# Editing a minibinder against a Devosia monooxygenase

The starting design was a 78-residue helical minibinder aimed at an antibiotic biosynthesis monooxygenase from Devosia sp.

Target: MKYVIGWLRMKPGRRDDLLARIRPFAAASREEEGVIFFEVNPSDAEADVVTFVECYESEAVHQRHLATPEHDVLLADIALMGIGGRFHHIYPERTDTHDLAF

Starting design: MERKLTEEEKMEIFERIVKIVMEVYRRDNNVKDFTLEDVKKNPEAIEFFFKLIKLFLYVQGLDDNVDEMIEFFMKQLK

In silico complex, binder last:
Amino acid sequence: MKYVIGWLRMKPGRRDDLLARIRPFAAASREEEGVIFFEVNPSDAEADVVTFVECYESEAVHQRHLATPEHDVLLADIALMGIGGRFHHIYPERTDTHDLAF
Amino acid sequence: MERKLTEEEKMEIFERIVKIVMEVYRRDNNVKDFTLEDVKKNPEAIEFFFKLIKLFLYVQGLDDNVDEMIEFFMKQLK
């Protein structure tokens, strides 16, 4: 299990433009083998910030995801519209999963 | 995780980023031909290239290699 969690700060007025690019990318990413989830959202606290949570079965799955041409295009869009960010690479020793259903 | 990139890895990253920059510049400037020679002469293209190098390494957890990769890139532009 590998998590990537963080945020991107966008140039003023560009957050929705990035979200329009990254949401289809996130949807396609969820269909990749070994991608457990990939979620992207606007920050509730900061108008120009996008937050993300990614989960992969392994580092190898994450590296395969990073190697795609679609990811390259996304990085270019982030570089054009963004001004900074922070990424946490999390390698949990243990993950306990509990599903809630009513 | 901290590791150093090999010379082969640096060349592969360089070539991949050059491809991305060329595609994006052609797309965004409505030009058919945009080459590495055009990048060398365009300060905005060089700045975009540096941002993309940083981001590419950053998302892989290799950001300790940024200075070396920029140095490698500048050598290729000569």
């Amino acid at each position: 299990m590998k998590y990537v969690i963080g945020w991107l700060r966008m140039k003023p007025g560009r957050r929705d433009d990035l979200l329009a690019r990254i949401r289809p990318f996130a949807a396609a990413s969820r269909e990749e083998e070994g991608v457990i989830f990939f979620e992207v959202n606007p920050s509730d606290a900061e108008a120009d910030v996008v937050t993300f949570v990614e989960c992969y079965e392994s580092e190898a799955v994450h590296q395969r995801h990073l190697a795609t041409p679609e990811h390259d295009v996304l990085l270019a869009d982030i570089a054009l519209m963004g001004i900074g960010g922070r990424f946490h690479h999390i390698y949990p020793e243990r993950t306990d999963t509990h599903d809630l259903a009513f | 995780m901290e590791r150093k990139l090999t010379e082969e890895e640096k060349m592969e990253i360089f070539e991949r980023i050059v491809k991305i920059v060329m595609e994006v510049y052609r797309r965004d400037n409505n030009v058919k031909d945009f080459t590495l020679e055009d990048v060398k002469k365009n300060p905005e293209a060089i700045e975009f290239f540096f941002k993309l190098i940083k981001l590419f390494l950053y998302v892989q957890g290799l950001d300790d290699n940024v200075d070396e990769m920029i140095e490698f890139f500048m050598k290729q532009l000569k």

Binder helix 3 lay across a hydrophobic patch formed by target L75, A76, I78, A79 and L80, and its far end reached the target strand carrying F87 and H89. Helix 1 added salt bridges from binder R16 to target D72 and from binder R27 to target D77.

All structures and binding effects described here were computed, and none was measured in an experiment. Each round edited the best design so far, called the template, and edits were carried forward only where stated.

## Round 1: G61A

Binder G61, in the loop after helix 3, only grazed target H89. Replacing it with alanine was predicted to be neutral. A61 found no stable partner, and small gains in packing elsewhere came with lost backbone hydrogen bonds.

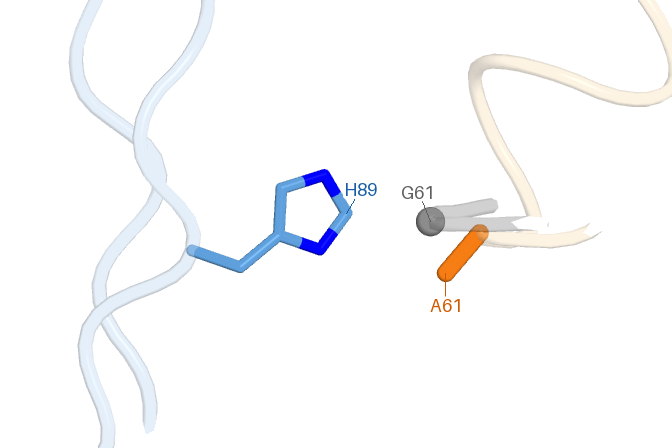
G61A beside target H89, with the old side chain in gray, the new one in orange and target residues in blue. Each close-up shows one of several predicted models, with close polar atoms joined by dashes; the discussion ignores those that don't recur across predictions.

## Round 2: M1I+D28T+V59L

Binder M1 and D28 brushed target Y91 and L80, respectively, while V59 in helix 3 packed against target L75 and F87 and hydrogen-bonded through its backbone to H89. The variant was a poorer predicted binder. I1 and T28 made no lasting contact, and L59 kept the packing but lost the hydrogen bond. The larger leucine may have displaced the helix end, although it was not tested alone.

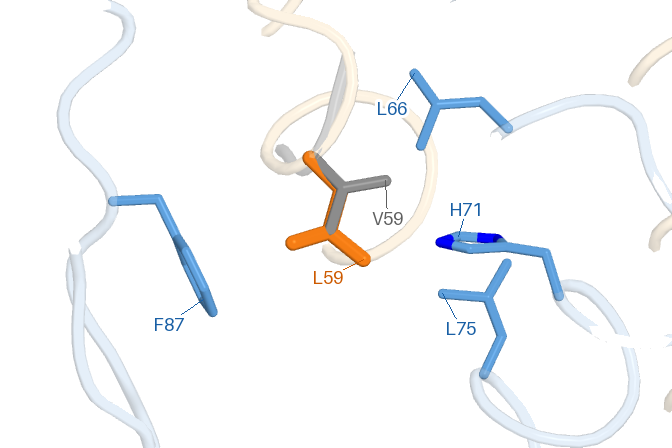
V59L with target L66, H71, L75 and F87.

## Round 3: V66L

Binder V66, in helix 4, had no regular contact with the target. Leucine here was predicted to be harmless but brought no gain. It also stayed off the interface, and binder Y58 lost some of its strand contacts without evident cost.

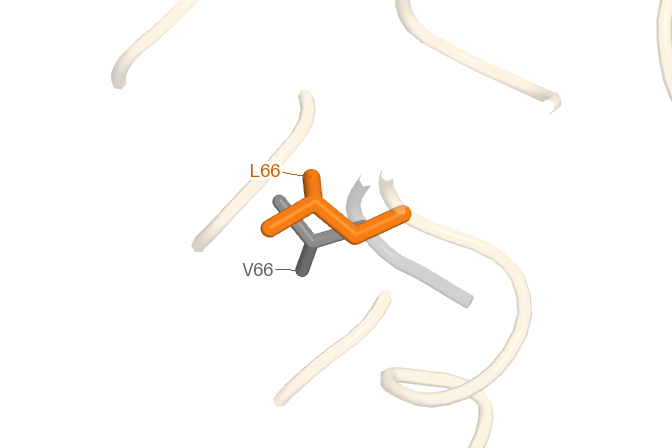
V66L, with no target residue near enough to be drawn.

## Round 4: R16F

Binder R16, in helix 1, formed the salt bridge with target D72, hydrogen-bonded to the backbone of L66 and A67, and packed against A67. The edit was predicted to weaken binding. F16 merely rested against D72. A phenyl ring can neither pair with a carboxylate nor donate hydrogen bonds to carbonyls, which probably explains the loss despite a new salt bridge from binder D28 to target R14.

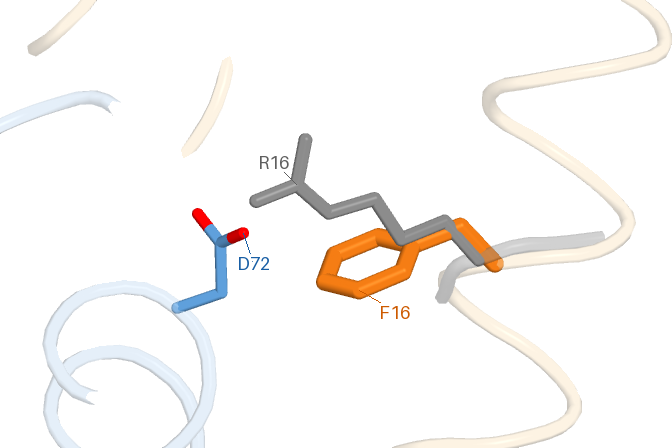
R16F near target D72, with the old binder superimposed on the new pose.

## Round 5: R16E+L55W

Binder R16 held target D72 and the nearby backbone, and L55 in helix 3 sat against target L75, I78 and A79. Together the edits gave a predicted loss. No reliable pose emerged, so new contacts could not be assigned. Glutamate could repel D72 and tryptophan could crowd the patch, but their effects were not separated.

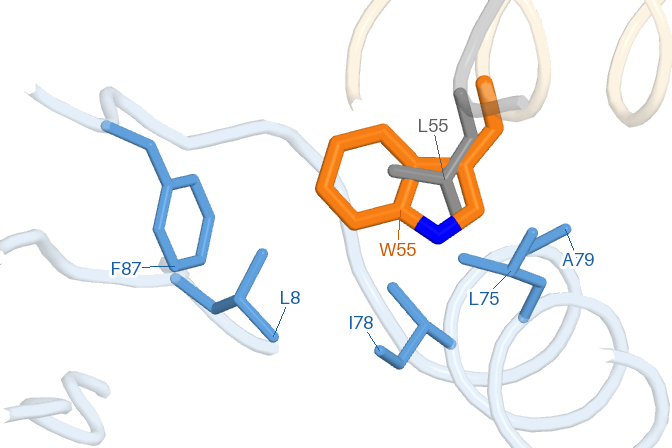
L55W with target L8, L75, I78, A79 and F87.

## Round 6: F48A

Binder F48, in helix 3, covered target A76, A79 and L80. Removing its ring was predicted to be neutral. A48 reached only L80, while binder L52 picked up target A76 and binder D28 paired with target R21. Either the ring contributed little or these contacts compensated.

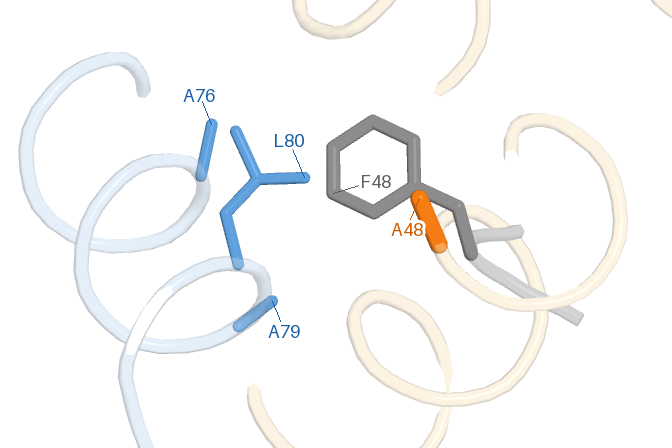
F48A with target A76, A79 and L80.

## Round 7: R27E+F48W+V59H

Binder R27 paired with target D77 but lay near the like-charged R21. Binder F48 covered target A76, A79 and L80, and V59 met target L75, F87 and H89. The combination was predicted to be strongly deleterious, and the complex could not be modelled with confidence. Charge reversal near D77, extra bulk at position 48 and a polar ring against hydrophobic residues were all possible causes.

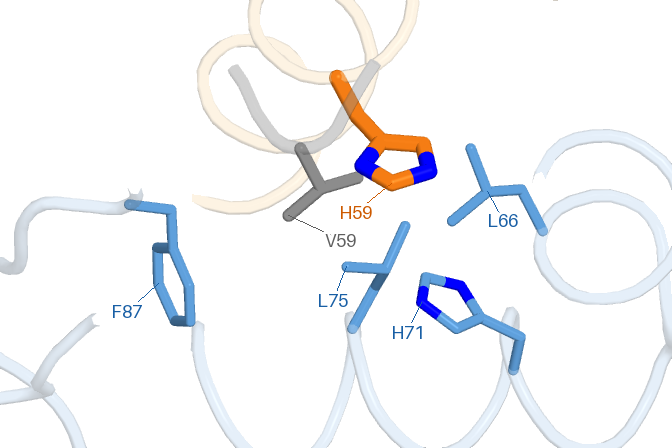
V59H with target L66, H71, L75 and F87.

## Round 8: Y25M+F34Y+G61A

Binder Y25, in helix 1, and F34, in a loop, had no stable target contacts, and G61 grazed target H89. This variant was a better predicted binder and became the template. None of the new residues engaged the target steadily, and the shifts elsewhere matched those of round 1, so contacts did not explain the gain. Since G61A alone had been neutral, at least one of the other edits probably contributed, perhaps through the binder's own fold.

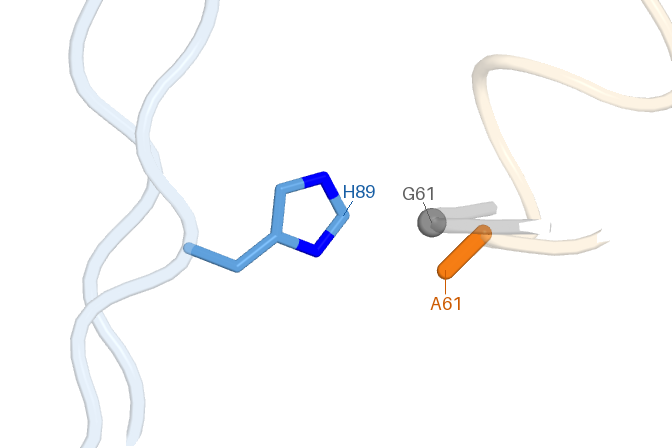
G61A beside target H89.

## Round 9: D63S

Binder D63, in helix 4, made no persistent contact with the target. Serine was predicted to be beneficial and was carried forward. S63 also stayed off the interface, but binder R16 regained a hydrogen bond to the target L66 backbone, and binder L55 shifted from target A79 to F87. The backbone of binder Y58 now bonded to target H89, while the residue's bond to F87 was lost. The effect appeared indirect, possibly a reseating of the end of helix 3.

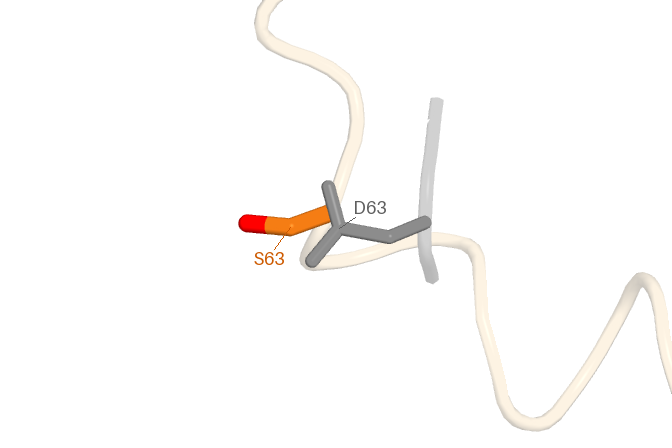
D63S, with no target residue within drawing range.

## Round 10: V24L+F56M+Q60V

Binder V24 in helix 1 touched target L80. In helix 3, F56 packed against target L75, and Q60 lay against target L66 while hydrogen-bonding to target Q63. A large predicted loss followed. L24 met A76 instead, M56 stayed on L75, and V60 kept only L66. Binder V59 also lost target H71 and L75, and A61 lost a backbone hydrogen bond to target H89, suggesting that the edits jointly loosened the helix end.

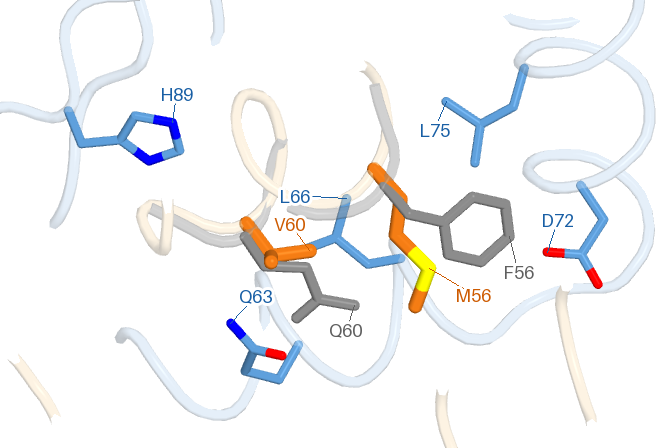
Q60V and F56M with target Q63, L66, D72, L75 and H89.

## Round 11: A61G

In this template, binder A61 packed against target H89 and bonded to it through the backbone. Restoring glycine was predicted to weaken binding greatly. G61 hardly reached H89, and binder Q60 lost its hydrogen bond to target Q63. Alanine probably supplied both a small packing surface and a stiffer loop. Given round 1, its value seemed to depend on the other edits present.

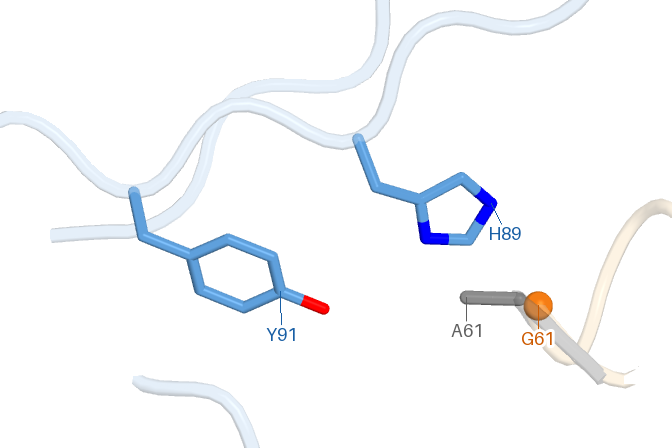
A61G with target H89 and Y91.

## Round 12: I20L+L55I+F56L

Binder I20 in helix 1 lay against target D72 and A76, L55 against target L75, I78 and F87, and F56 against L75. These conservative swaps were predicted to be harmful. L20 added target V73, but I55 lost F87, L56 scarcely reached L75, and binder L52 left L75 and A79 for A76. Thinner coverage of L75 and F87 was a plausible cause, suggesting that shape mattered as well as hydrophobicity.

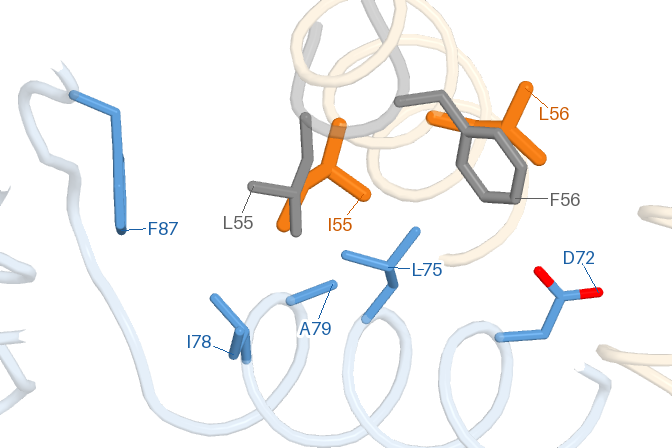
L55I and F56L with target D72, L75, I78, A79 and F87.

## Round 13: Y58A+Q60H

Binder Y58 packed against target F87 and bonded through its backbone to H89, while Q60 contacted target L66 and Q63. The pair produced a predicted gain and entered the template. A58 preserved both interactions, so the tyrosine ring was not needed for them. H60 stayed on L66 without the hydrogen bond to Q63. The contacts offered no clear reason for the gain, and neither edit could be credited alone.

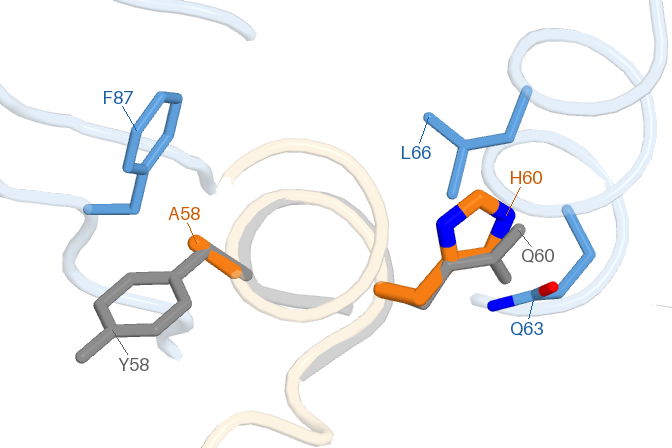
Q60H and Y58A with target Q63, L66 and F87.

## Round 14: F48L

Binder F48 still covered target A76, A79 and L80. Leucine left predicted binding essentially unchanged. L48 retained A79 and L80, which, together with round 6, suggested that this position did not need an aromatic ring.

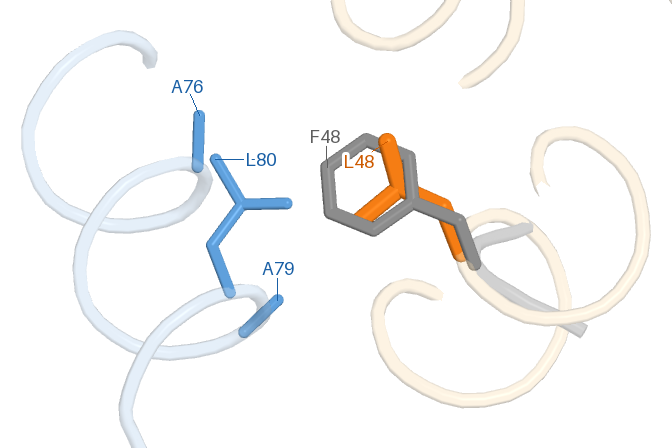
F48L with target A76, A79 and L80.

## Round 15: V59A

Binder V59 packed among target L66, H71, L75 and F87. Shortening it was predicted to be neutral. A59 touched only F87, while binder L55 regained target A79. The valine's broad contacts evidently overstated its importance, and this site may tolerate lost bulk more readily than added bulk.

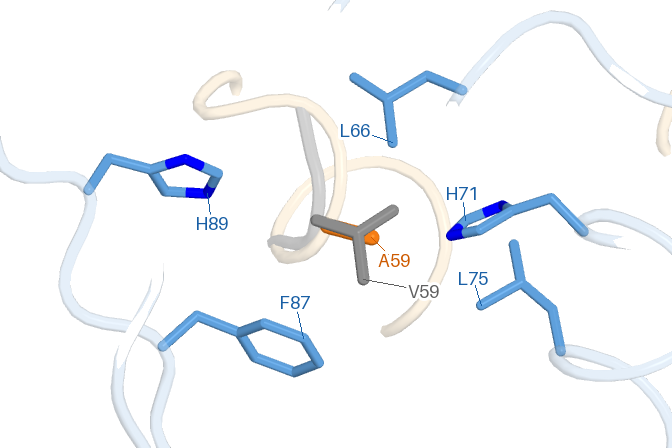
V59A with target L66, H71, L75, F87 and H89.

## Round 16: L52R+L55A

In helix 3, binder L52 covered target L75 and A79, and L55 covered L75, I78 and F87. The variant was a much poorer predicted binder. R52 formed a salt bridge and a hydrogen bond with target D72 and packed against L75 and A76, but A55 kept only L75. The new polar contacts apparently could not offset weaker packing on the hydrophobic patch.

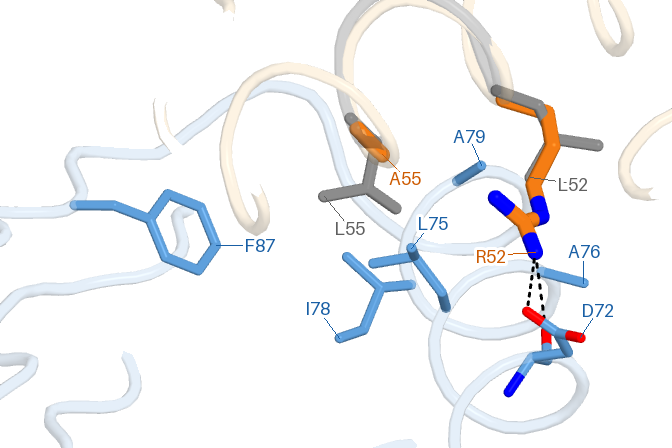
L52R and L55A with target D72, L75, A76, I78, A79 and F87.

## Round 17: R16Y+R27I+V59Q

Binder R16 engaged target L66, A67 and D72, R27 lay near target R21, and V59 packed among target L66, H71, L75 and F87. The edits were predicted to be very harmful. Y16 hydrogen-bonded to D72 without a salt bridge, I27 only brushed R21, and Q59 lost F87. Binder I20 also came away from target D72 and A76. Losing the arginine at position 16 probably contributed, as may placing an amide in a largely hydrophobic site.

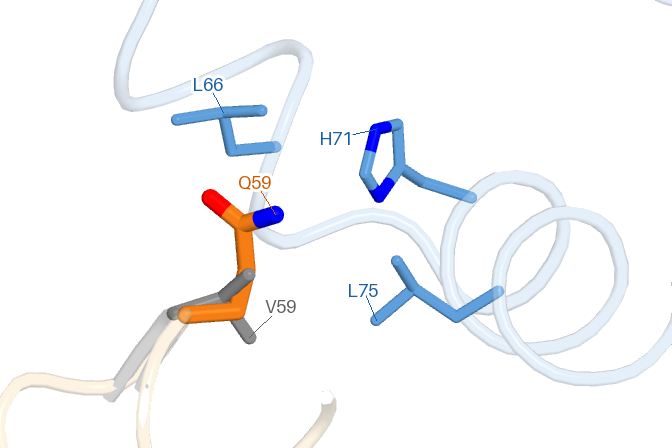
V59Q with target L66, H71 and L75, with the old binder superimposed on the new pose.

## Round 18: R16H+K51H+L55M

Binder R16 paired with target D72, K51 in helix 3 packed against target A79 near the like-charged K11, and L55 covered target L75, I78 and F87. The result was a large predicted loss. H16 kept only a hydrogen bond to D72, H51 barely reached A79, and M55 retained the leucine's partners. Binder A61 also lost its hydrogen bond to target H89. A shorter, mostly uncharged histidine was probably a poor substitute for R16, though the other edits may have shared the cost.

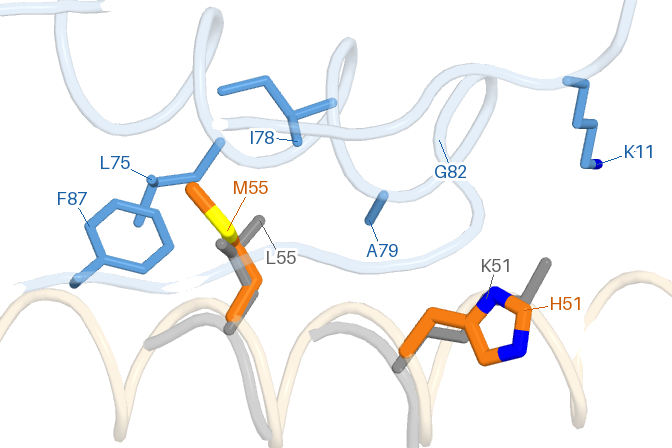
L55M and K51H with target K11, L75, I78, A79, G82 and F87.

## The final design

The best design came from round 13 and carried Y25M+F34Y+Y58A+Q60H+G61A+D63S. It was a far better predicted binder than the start, with a confidently modelled interface.

Final design: MERKLTEEEKMEIFERIVKIVMEVMRRDNNVKDYTLEDVKKNPEAIEFFFKLIKLFLAVHALSDNVDEMIEFFMKQLK

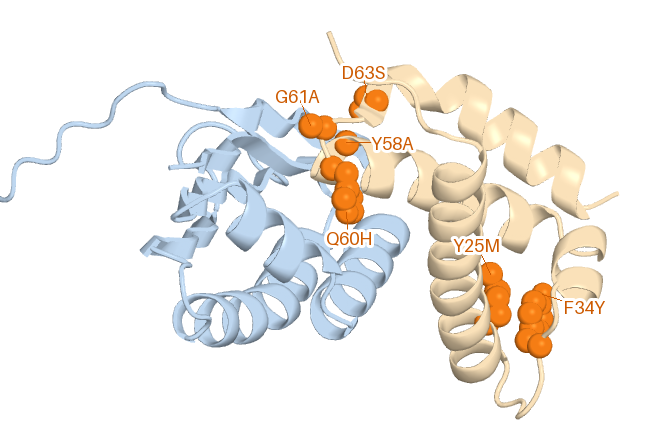
The final complex, with the target in pale blue, the binder in pale orange and the side chains that differ from the start as orange spheres.

## What this target wants from a binder

The predictions favored arginine at binder position 16, where a long, positive side chain reached both target D72 and the L66 backbone. Every variant lacking it fared worse, including the single edit R16F.

They also favored hydrophobic coverage of target L75, I78, A79 and F87 by binder L52, L55 and F56, with I20 alongside on target A76. Replacements always accompanied predicted losses, though only in combined edits. Binder position 48 tolerated alanine or leucine, and position 59 tolerated alanine, whereas larger or polar residues at 59 appeared only in poorer variants.

At the target strand, the models favored backbone hydrogen bonds to H89 from binder positions 58 and 61, with alanine sufficient at both and histidine at 60 resting on target L66. Off the interface, they preferred serine to aspartate at binder position 63. The changes to avoid, on these predictions, were removing R16, trading central hydrophobic packing for polar contacts, and returning position 61 to glycine once it engaged H89.